# Designing a minibinder for a Nitrospirota PilZ domain

An exposed beta sheet poses an awkward chemical problem. On this PilZ domain-containing protein from Nitrospirota, nonpolar side chains lie among glutamates and lysines, so a binder that covers the greasy spots must also accommodate the charges beside them.

Target sequence: MKLRYCTRVDTRLPVVFAGESFVGEGTVLNLSVPGCAITSKKAVRSGSYLELKVLFPDQTPPLSVGLARVRWCQGRYFGVEFIRMPGTDQVRLGRLIRNPVVEKPGVSRAIQ

Starting binder, 77 residues: QKKKFYLKKKIVFLLIYAFIYDPKEGKEEKKELEELLKNLPDKKFVKEFKEFAKKMKKARGKEAQKLFSEFIEKVNQ

A model of the two together, with the target as the first chain:
Amino acid sequence: MKLRYCTRVDTRLPVVFAGESFVGEGTVLNLSVPGCAITSKKAVRSGSYLELKVLFPDQTPPLSVGLARVRWCQGRYFGVEFIRMPGTDQVRLGRLIRNPVVEKPGVSRAIQ
Amino acid sequence: QKKKFYLKKKIVFLLIYAFIYDPKEGKEEKKELEELLKNLPDKKFVKEFKEFAKKMKKARGKEAQKLFSEFIEKVNQ
């Protein structure tokens, strides 16, 4: 299912997500104000709730989503709606969507 | 059971700030992580975390990402 009324930015950003009884990792494939599409080896169920952190390749703080709902699942792909997000993260997300700089495919910054 | 997994989830998310996002900016997260581990009743998990943290200190780039992914799989077990 697509969010037809919202600008979406194609991207490849790492994401860590957690449900009630699991943690998963994956890649954000597109991002919009109301949500994102994710590919992951970790299966999730439509209608379930997740917490997410989307990671950036520089020292930019992760985008924190305190509550998201899985809206659809198809194979290794699923889409989420963002339900609760801190205000600073909402502002940052809006800026990313309005001024899309091509994000490099994500590798989490490793501690050296 | 749910509270046990909640604590493991919190540990994973603190790790993102302490080791992956920015080790200098993650000082408070590291302190919170240490306090949480000190009081965690699951001692097997604490041992596994300490082994993971030791390896992460030396790991760079793809190896650090691989170690994080392996740790996540253990959290789910």

All structures and binding effects here are predicted by computer, not measured.

The binder initially presents helix 1 to target residues including Val16, Ala18, Glu51 and Lys53, while helix 4 meets target Val16, Phe22, Val23 and Glu25. Each variant is compared with the baseline, the best design so far. Replacements are always in the binder, and target residues are labelled as such.

## 1. Positions 13 and 21

Phe13 to Pro and Tyr21 to Asn together give a large predicted loss. In helix 1, Phe13 covers target Val16, Ala18, Glu51 and Lys53. Tyr21, in a loop, lies along target Gln59 through Pro62 and hydrogen-bonds to the backbone of the first. The variant has no reliable placement. Both rings are gone, and proline may also distort the helix, so the blame cannot be divided. The baseline stays.

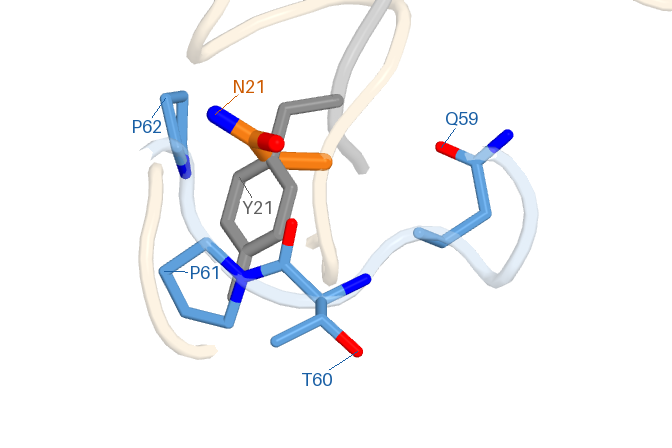
Tyr21 to Asn beside target Gln59, Thr60, Pro61 and Pro62, with the old side chain gray, the new one orange and target residues blue. The close-ups each come from a single predicted structure, whose polar contacts are dashed; the description keeps to bonds found in a majority of the models.

## 2. Positions 20 and 35

With Ile20 to Gly and Glu35 to Lys, predicted binding is improved. Neither position, in helices 1 and 2 respectively, holds a lasting target contact before or after. Elsewhere, Tyr21 loses its hydrogen bond to target Gln59, and Asn76 its contact with target Phe22. The contacts do not explain the gain. Both replacements enter the baseline.

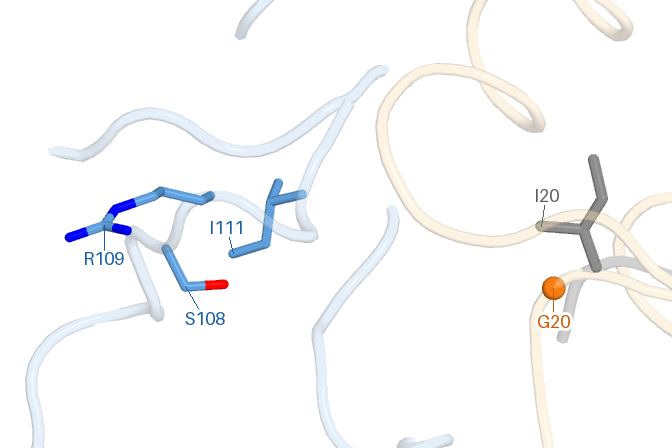
Ile20 to Gly, with target Ser108, Arg109 and Ile111.

## 3. Positions 40 and 64

Combining Leu40 to Met with Ala64 to Gln comes out ahead in the prediction. Loop position 40 has no persistent target contact either way. In helix 4, Ala64 only grazes target Gln112, and glutamine finds no regular partner. Any benefit is probably indirect, and it could come from either replacement. Both are kept.

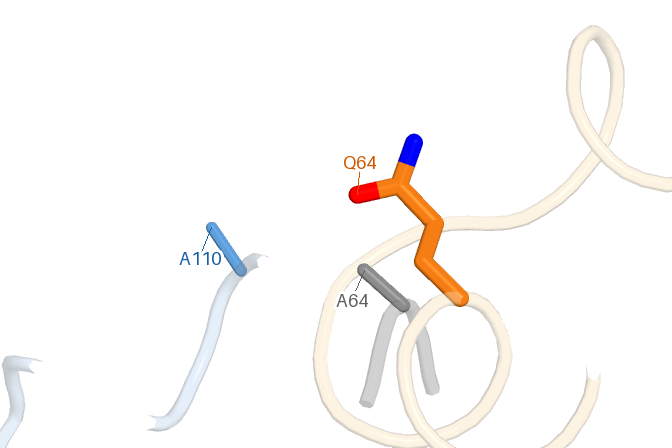
Ala64 to Gln, with target Ala110.

## 4. Positions 35 and 65

The variant with Lys35 to Glu and Gln65 to Tyr is predicted to bind much more weakly. Position 35 still lacks a stable target contact, whereas Tyr65 in helix 4 newly rests against target Glu25. Val75 and Asn76 gain contact with target Val23, but Tyr17 leaves target Lys53. A ring may be a poor neighbour for that glutamate, or restoring Glu35 may undo an earlier benefit. Neither is kept.

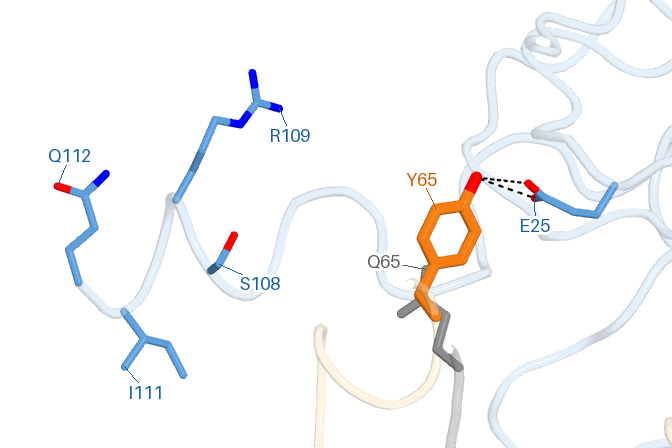
Gln65 to Tyr, with target Glu25, Ser108, Arg109, Ile111 and Gln112.

## 5. Positions 16 and 20

Ile16 to Arg, paired with Gly20 to Tyr, comes out behind in the prediction. From helix 1, Ile16 touches target Val16, Lys53 and Leu55. Of these, arginine retains only the leucine, and it forms a salt bridge to target Glu25. Tyr20 finds no lasting partner, while Val75 and Asn76 gain contact with target Val23. An exposed salt bridge may be poor compensation for nonpolar packing, though Tyr20 could also contribute. The baseline stands.

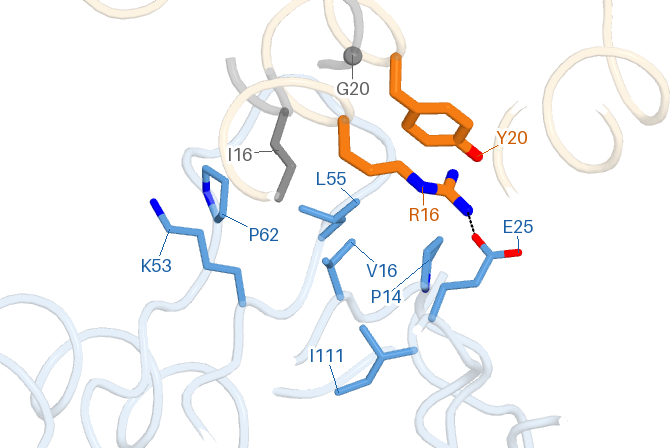
Ile16 to Arg and Gly20 to Tyr, with target residues including Val16, Glu25, Lys53 and Leu55.

## 6. Positions 13 and 62

With Phe13 to Gln and Lys62 to Arg, the design is far less likely to bind, by the model. Phe13 spans target Val16, Phe17, Ala18, Glu51 and Lys53, while Lys62 in helix 4 has no regular target partner. No trustworthy arrangement emerges for the variant. Losing the ring is the likelier cause, since glutamine offers a polar amide in place of a broad nonpolar face. Both replacements are dropped.

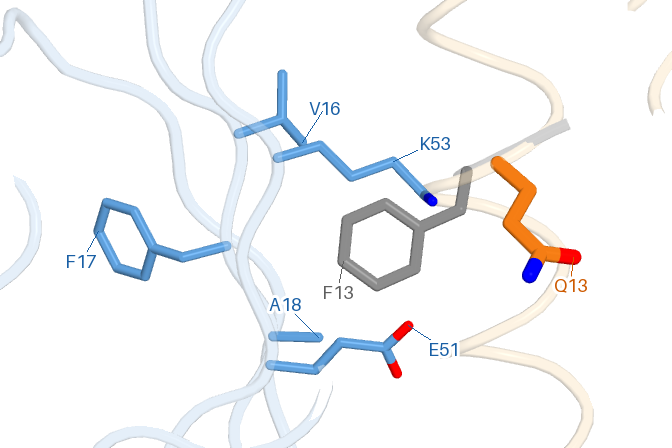
Phe13 to Gln, with target Val16, Phe17, Ala18, Glu51 and Lys53.

## 7. Positions 5 and 68

Phe5 to Leu and Phe68 to Arg reduce predicted binding. In helix 1, Phe5 lies across target Glu20, Ser21, Phe22 and Val23, but leucine reaches only the serine. In helix 4, Arg68 gives up the ring's contact with target Val16 for a salt bridge to target Glu25.

Lys9 also trades its salt bridge with target Glu51 for a hydrogen bond to the backbone of target Gly19, and Ile16 loses target Lys53. The new polar links apparently cannot offset what is lost. The baseline keeps both phenylalanines.

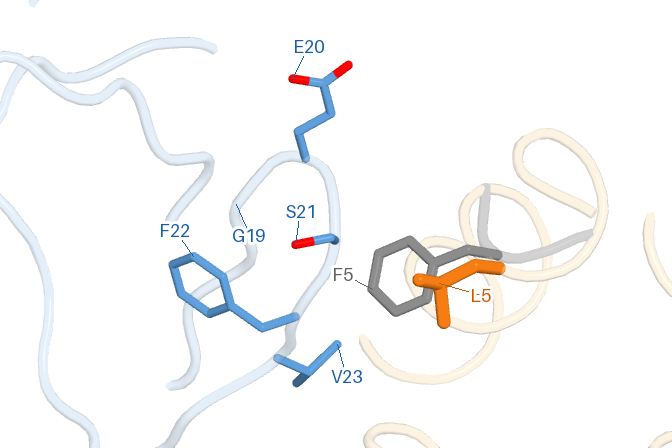
Phe5 to Leu, with target Gly19, Glu20, Ser21, Phe22 and Val23.

## 8. Position 64

Gln64 to Trp produces a large predicted loss. Where glutamine has no stable contact, tryptophan leans on target Ala110, near the end of the target chain. Meanwhile Phe13 loses touch with target Phe17. The bulky ring may disturb how the binder sits, although these small contact changes hardly explain the size of the drop. Gln64 remains.

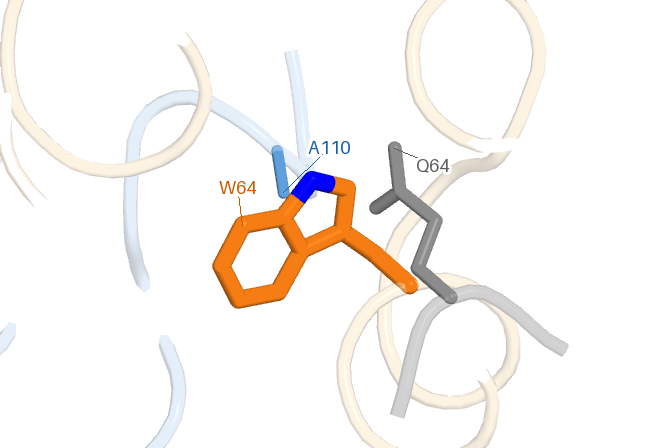
Gln64 to Trp, with target Ala110.

## 9. Positions 4 and 66

The variant carrying Lys4 to Glu and Lys66 to Arg is predicted to bind more tightly. Neither site, in helices 1 and 4 respectively, engages the target consistently before or after. Glutamate might stabilize the lysine-rich start of helix 1, but the contacts offer no explanation and the effects are not separated. Both join the baseline.

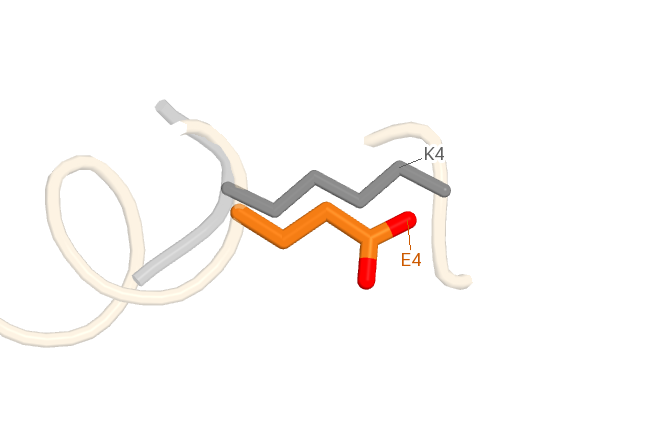
Lys4 to Glu, with no target residue close enough to draw.

## 10. Positions 13 and 68

Phe13 to Gln, this time with Phe68 to Tyr, falls far behind in the prediction. In the baseline, Phe13 covers its patch around target Ala18, and Phe68 touches target Val16. The variant cannot be placed with confidence. Tyrosine adds only a hydroxyl, and Gln13 has now fared badly with different partners, so suspicion falls mainly on position 13. Neither change is adopted.

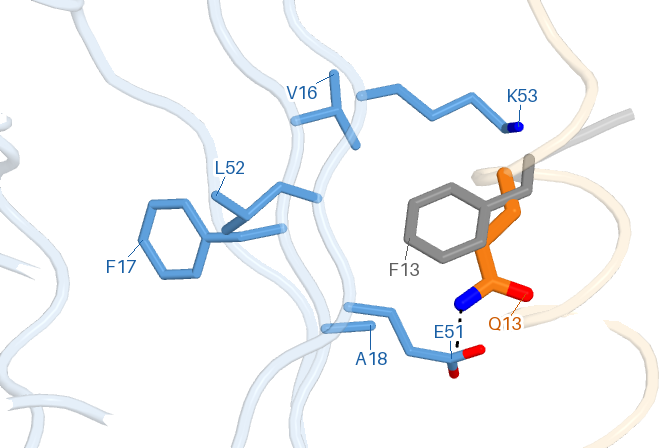
Phe13 to Gln, with target Val16, Phe17, Ala18, Glu51, Leu52 and Lys53.

## 11. Positions 21 and 72

Under Tyr21 to Arg and Ile72 to Ala, predicted binding is greatly reduced. Tyr21 rests on target Thr60, Pro61 and Pro62. Arginine abandons the prolines, touching target Gln59 and hydrogen-bonding to the backbone of target Gln59 and Thr60. In helix 4, Ile72 meets target Val23 and Glu25, while alanine keeps only the valine.

The binder shifts, bringing Gln65 and Phe68 to target Glu25 and Val75 to target Val23. Aromatic rings suit proline surfaces, and losing that fit or the bulk of Ile72 may unseat the binder. The baseline is retained.

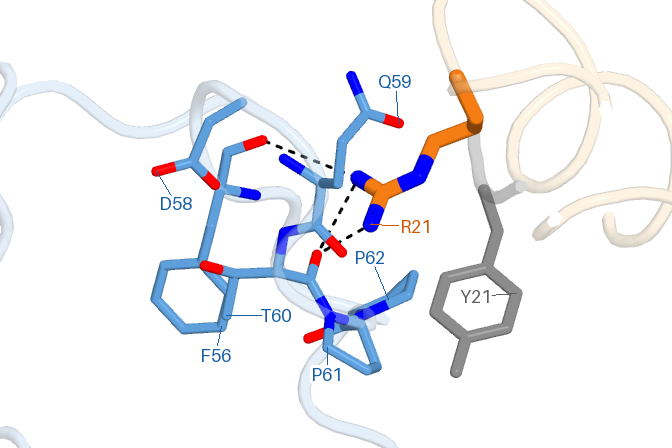
Tyr21 to Arg, with target Phe56, Asp58, Gln59, Thr60, Pro61 and Pro62.

## 12. Positions 73 and 76

Glu73 to Leu plus Asn76 to Arg yields a steep predicted loss. Both sit in helix 4. Glu73 has no persistent target contact, but Asn76 touches target Phe22 and hydrogen-bonds to the backbone of target Val23. The model finds no dependable binding position for the variant. A short amide suits a backbone partner, and arginine may be too long to take its place, though Leu73 could share the blame. Neither is carried forward.

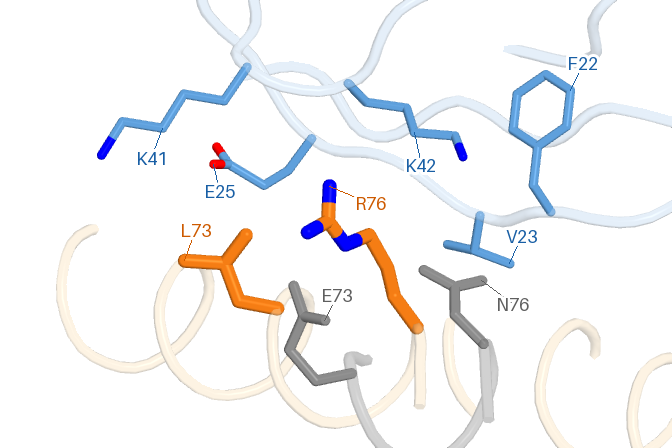
Asn76 to Arg and Glu73 to Leu, with target Phe22, Val23, Glu25, Lys41 and Lys42.

## 13. Position 18

Ala18 to Ile gives a predicted gain. Neither side chain at this helix 1 position makes lasting contact with the target, and elsewhere Phe13 loses its contact with target Phe17. Isoleucine might fill space within the binder and steady the helix, but the interface contacts do not account for the result. Ile18 enters the baseline.

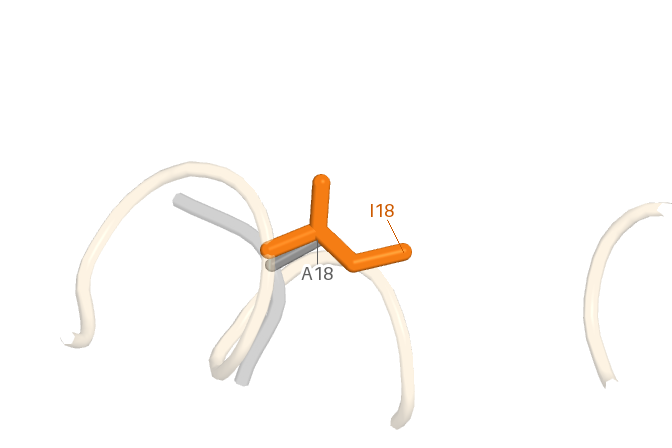
Ala18 to Ile, with no target residue near enough to show.

## 14. Position 13

Phe13 to Lys makes the design far less likely to bind, by the model. The ring covers target Val16, Ala18, Glu51 and Lys53, and with lysine no credible placement remains. Lysine could in principle pair with the glutamate, but it also brings charge near the target's lysine and nonpolar residues. This replacement isolates position 13 and, consistent with the proline and glutamine variants, suggests a need for broad nonpolar cover. Phe13 stays.

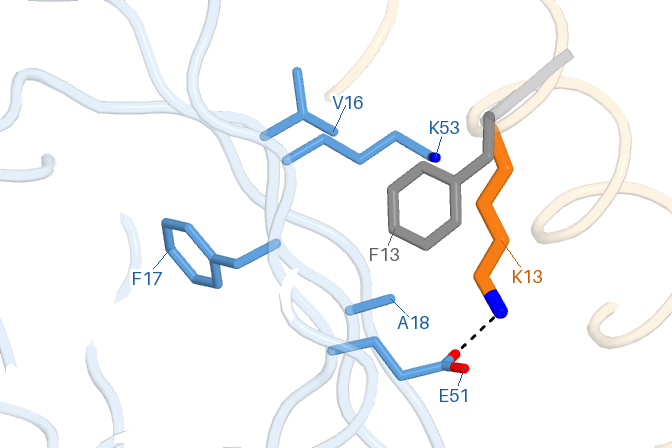
Phe13 to Lys, with target Val16, Phe17, Ala18, Glu51 and Lys53.

## 15. Positions 16 and 42

Ile16 to Val with Asp42 to Asn leaves predicted binding essentially unchanged. Valine keeps target Val16 and Leu55 but no longer reaches target Lys53. Loop position 42 has no regular target partner in either form. Phe13 regains target Phe17, and Phe68 picks up target Glu25. Unlike arginine, valine preserves the branched, nonpolar character of position 16, which may be enough. The baseline does not change.

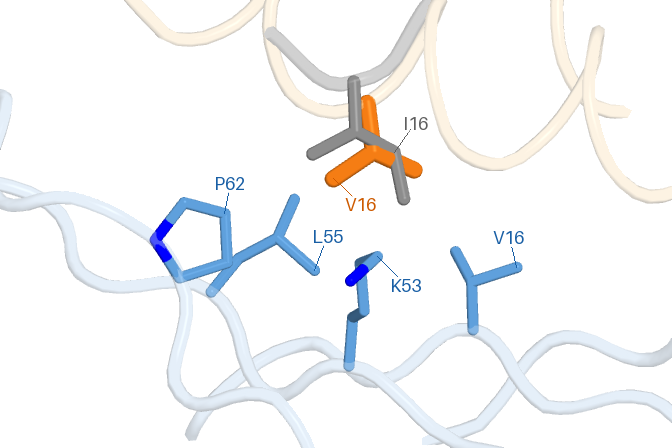
Ile16 to Val, with target Val16, Lys53, Leu55 and Pro62.

## 16. Positions 29 and 76

Glu29 to Asp and Asn76 to Thr come out far behind in the prediction. Glu29 in helix 2 has no stable target contact, whereas Asn76 meets target Phe22 and the backbone of target Val23. The variant's placement is unreliable. Threonine is polar but may lack the reach or geometry for that hydrogen bond. With the arginine result, this points toward the amide, although neither variant changes Asn76 alone. Both replacements are discarded.

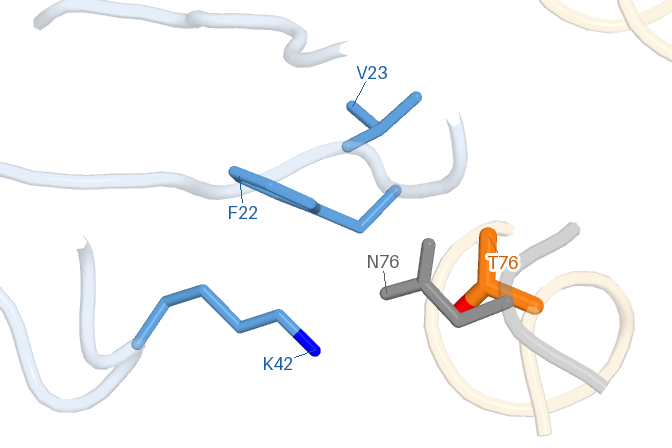
Asn76 to Thr laid onto the earlier design's pose, with target Phe22, Val23 and Lys42.

## What this target wants

The best design is variant 13, which is predicted to bind far better than the start and has a confidently modelled interface. It carries Lys4 to Glu, Ala18 to Ile, Ile20 to Gly, Glu35 to Lys, Leu40 to Met, Ala64 to Gln and Lys66 to Arg.

Final sequence: QKKEFYLKKKIVFLLIYIFGYDPKEGKEEKKELEKLLKNMPDKKFVKEFKEFAKKMKKARGKEQQRLFSEFIEKVNQ

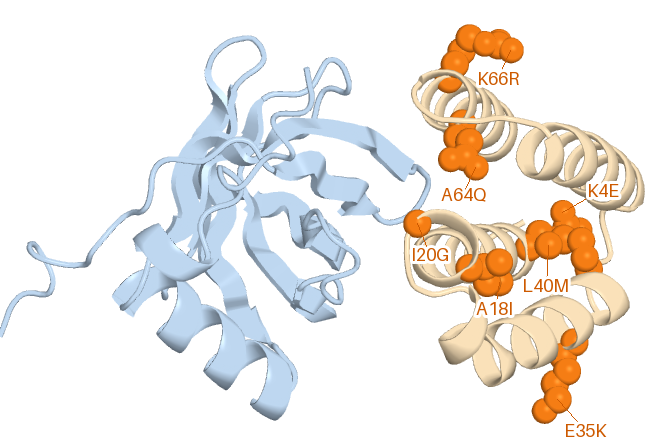
The final complex, with the target pale blue, the binder pale orange and side chains that differ from the start as orange spheres.

None of these new residues holds a steady target contact, so the predictions favor preserving the binding face while tuning its surroundings. The clearest preference is for Phe13 over target Val16, Ala18, Glu51 and Lys53. Paired replacements also support a branched nonpolar residue at position 16, rings at 5, 21 and 68, isoleucine at 72 against target Val23, and asparagine at 76 for that valine's backbone.

Polar links complete the modelled interface, though these positions are never varied: Lys9 pairs with target Glu51, while Tyr17 and Ser69 hydrogen-bond to target Ser64 and Glu25, respectively.

The predictions argue against polar or charged residues at position 13, tryptophan at 64, and giving up nonpolar coverage for a salt bridge to target Glu25.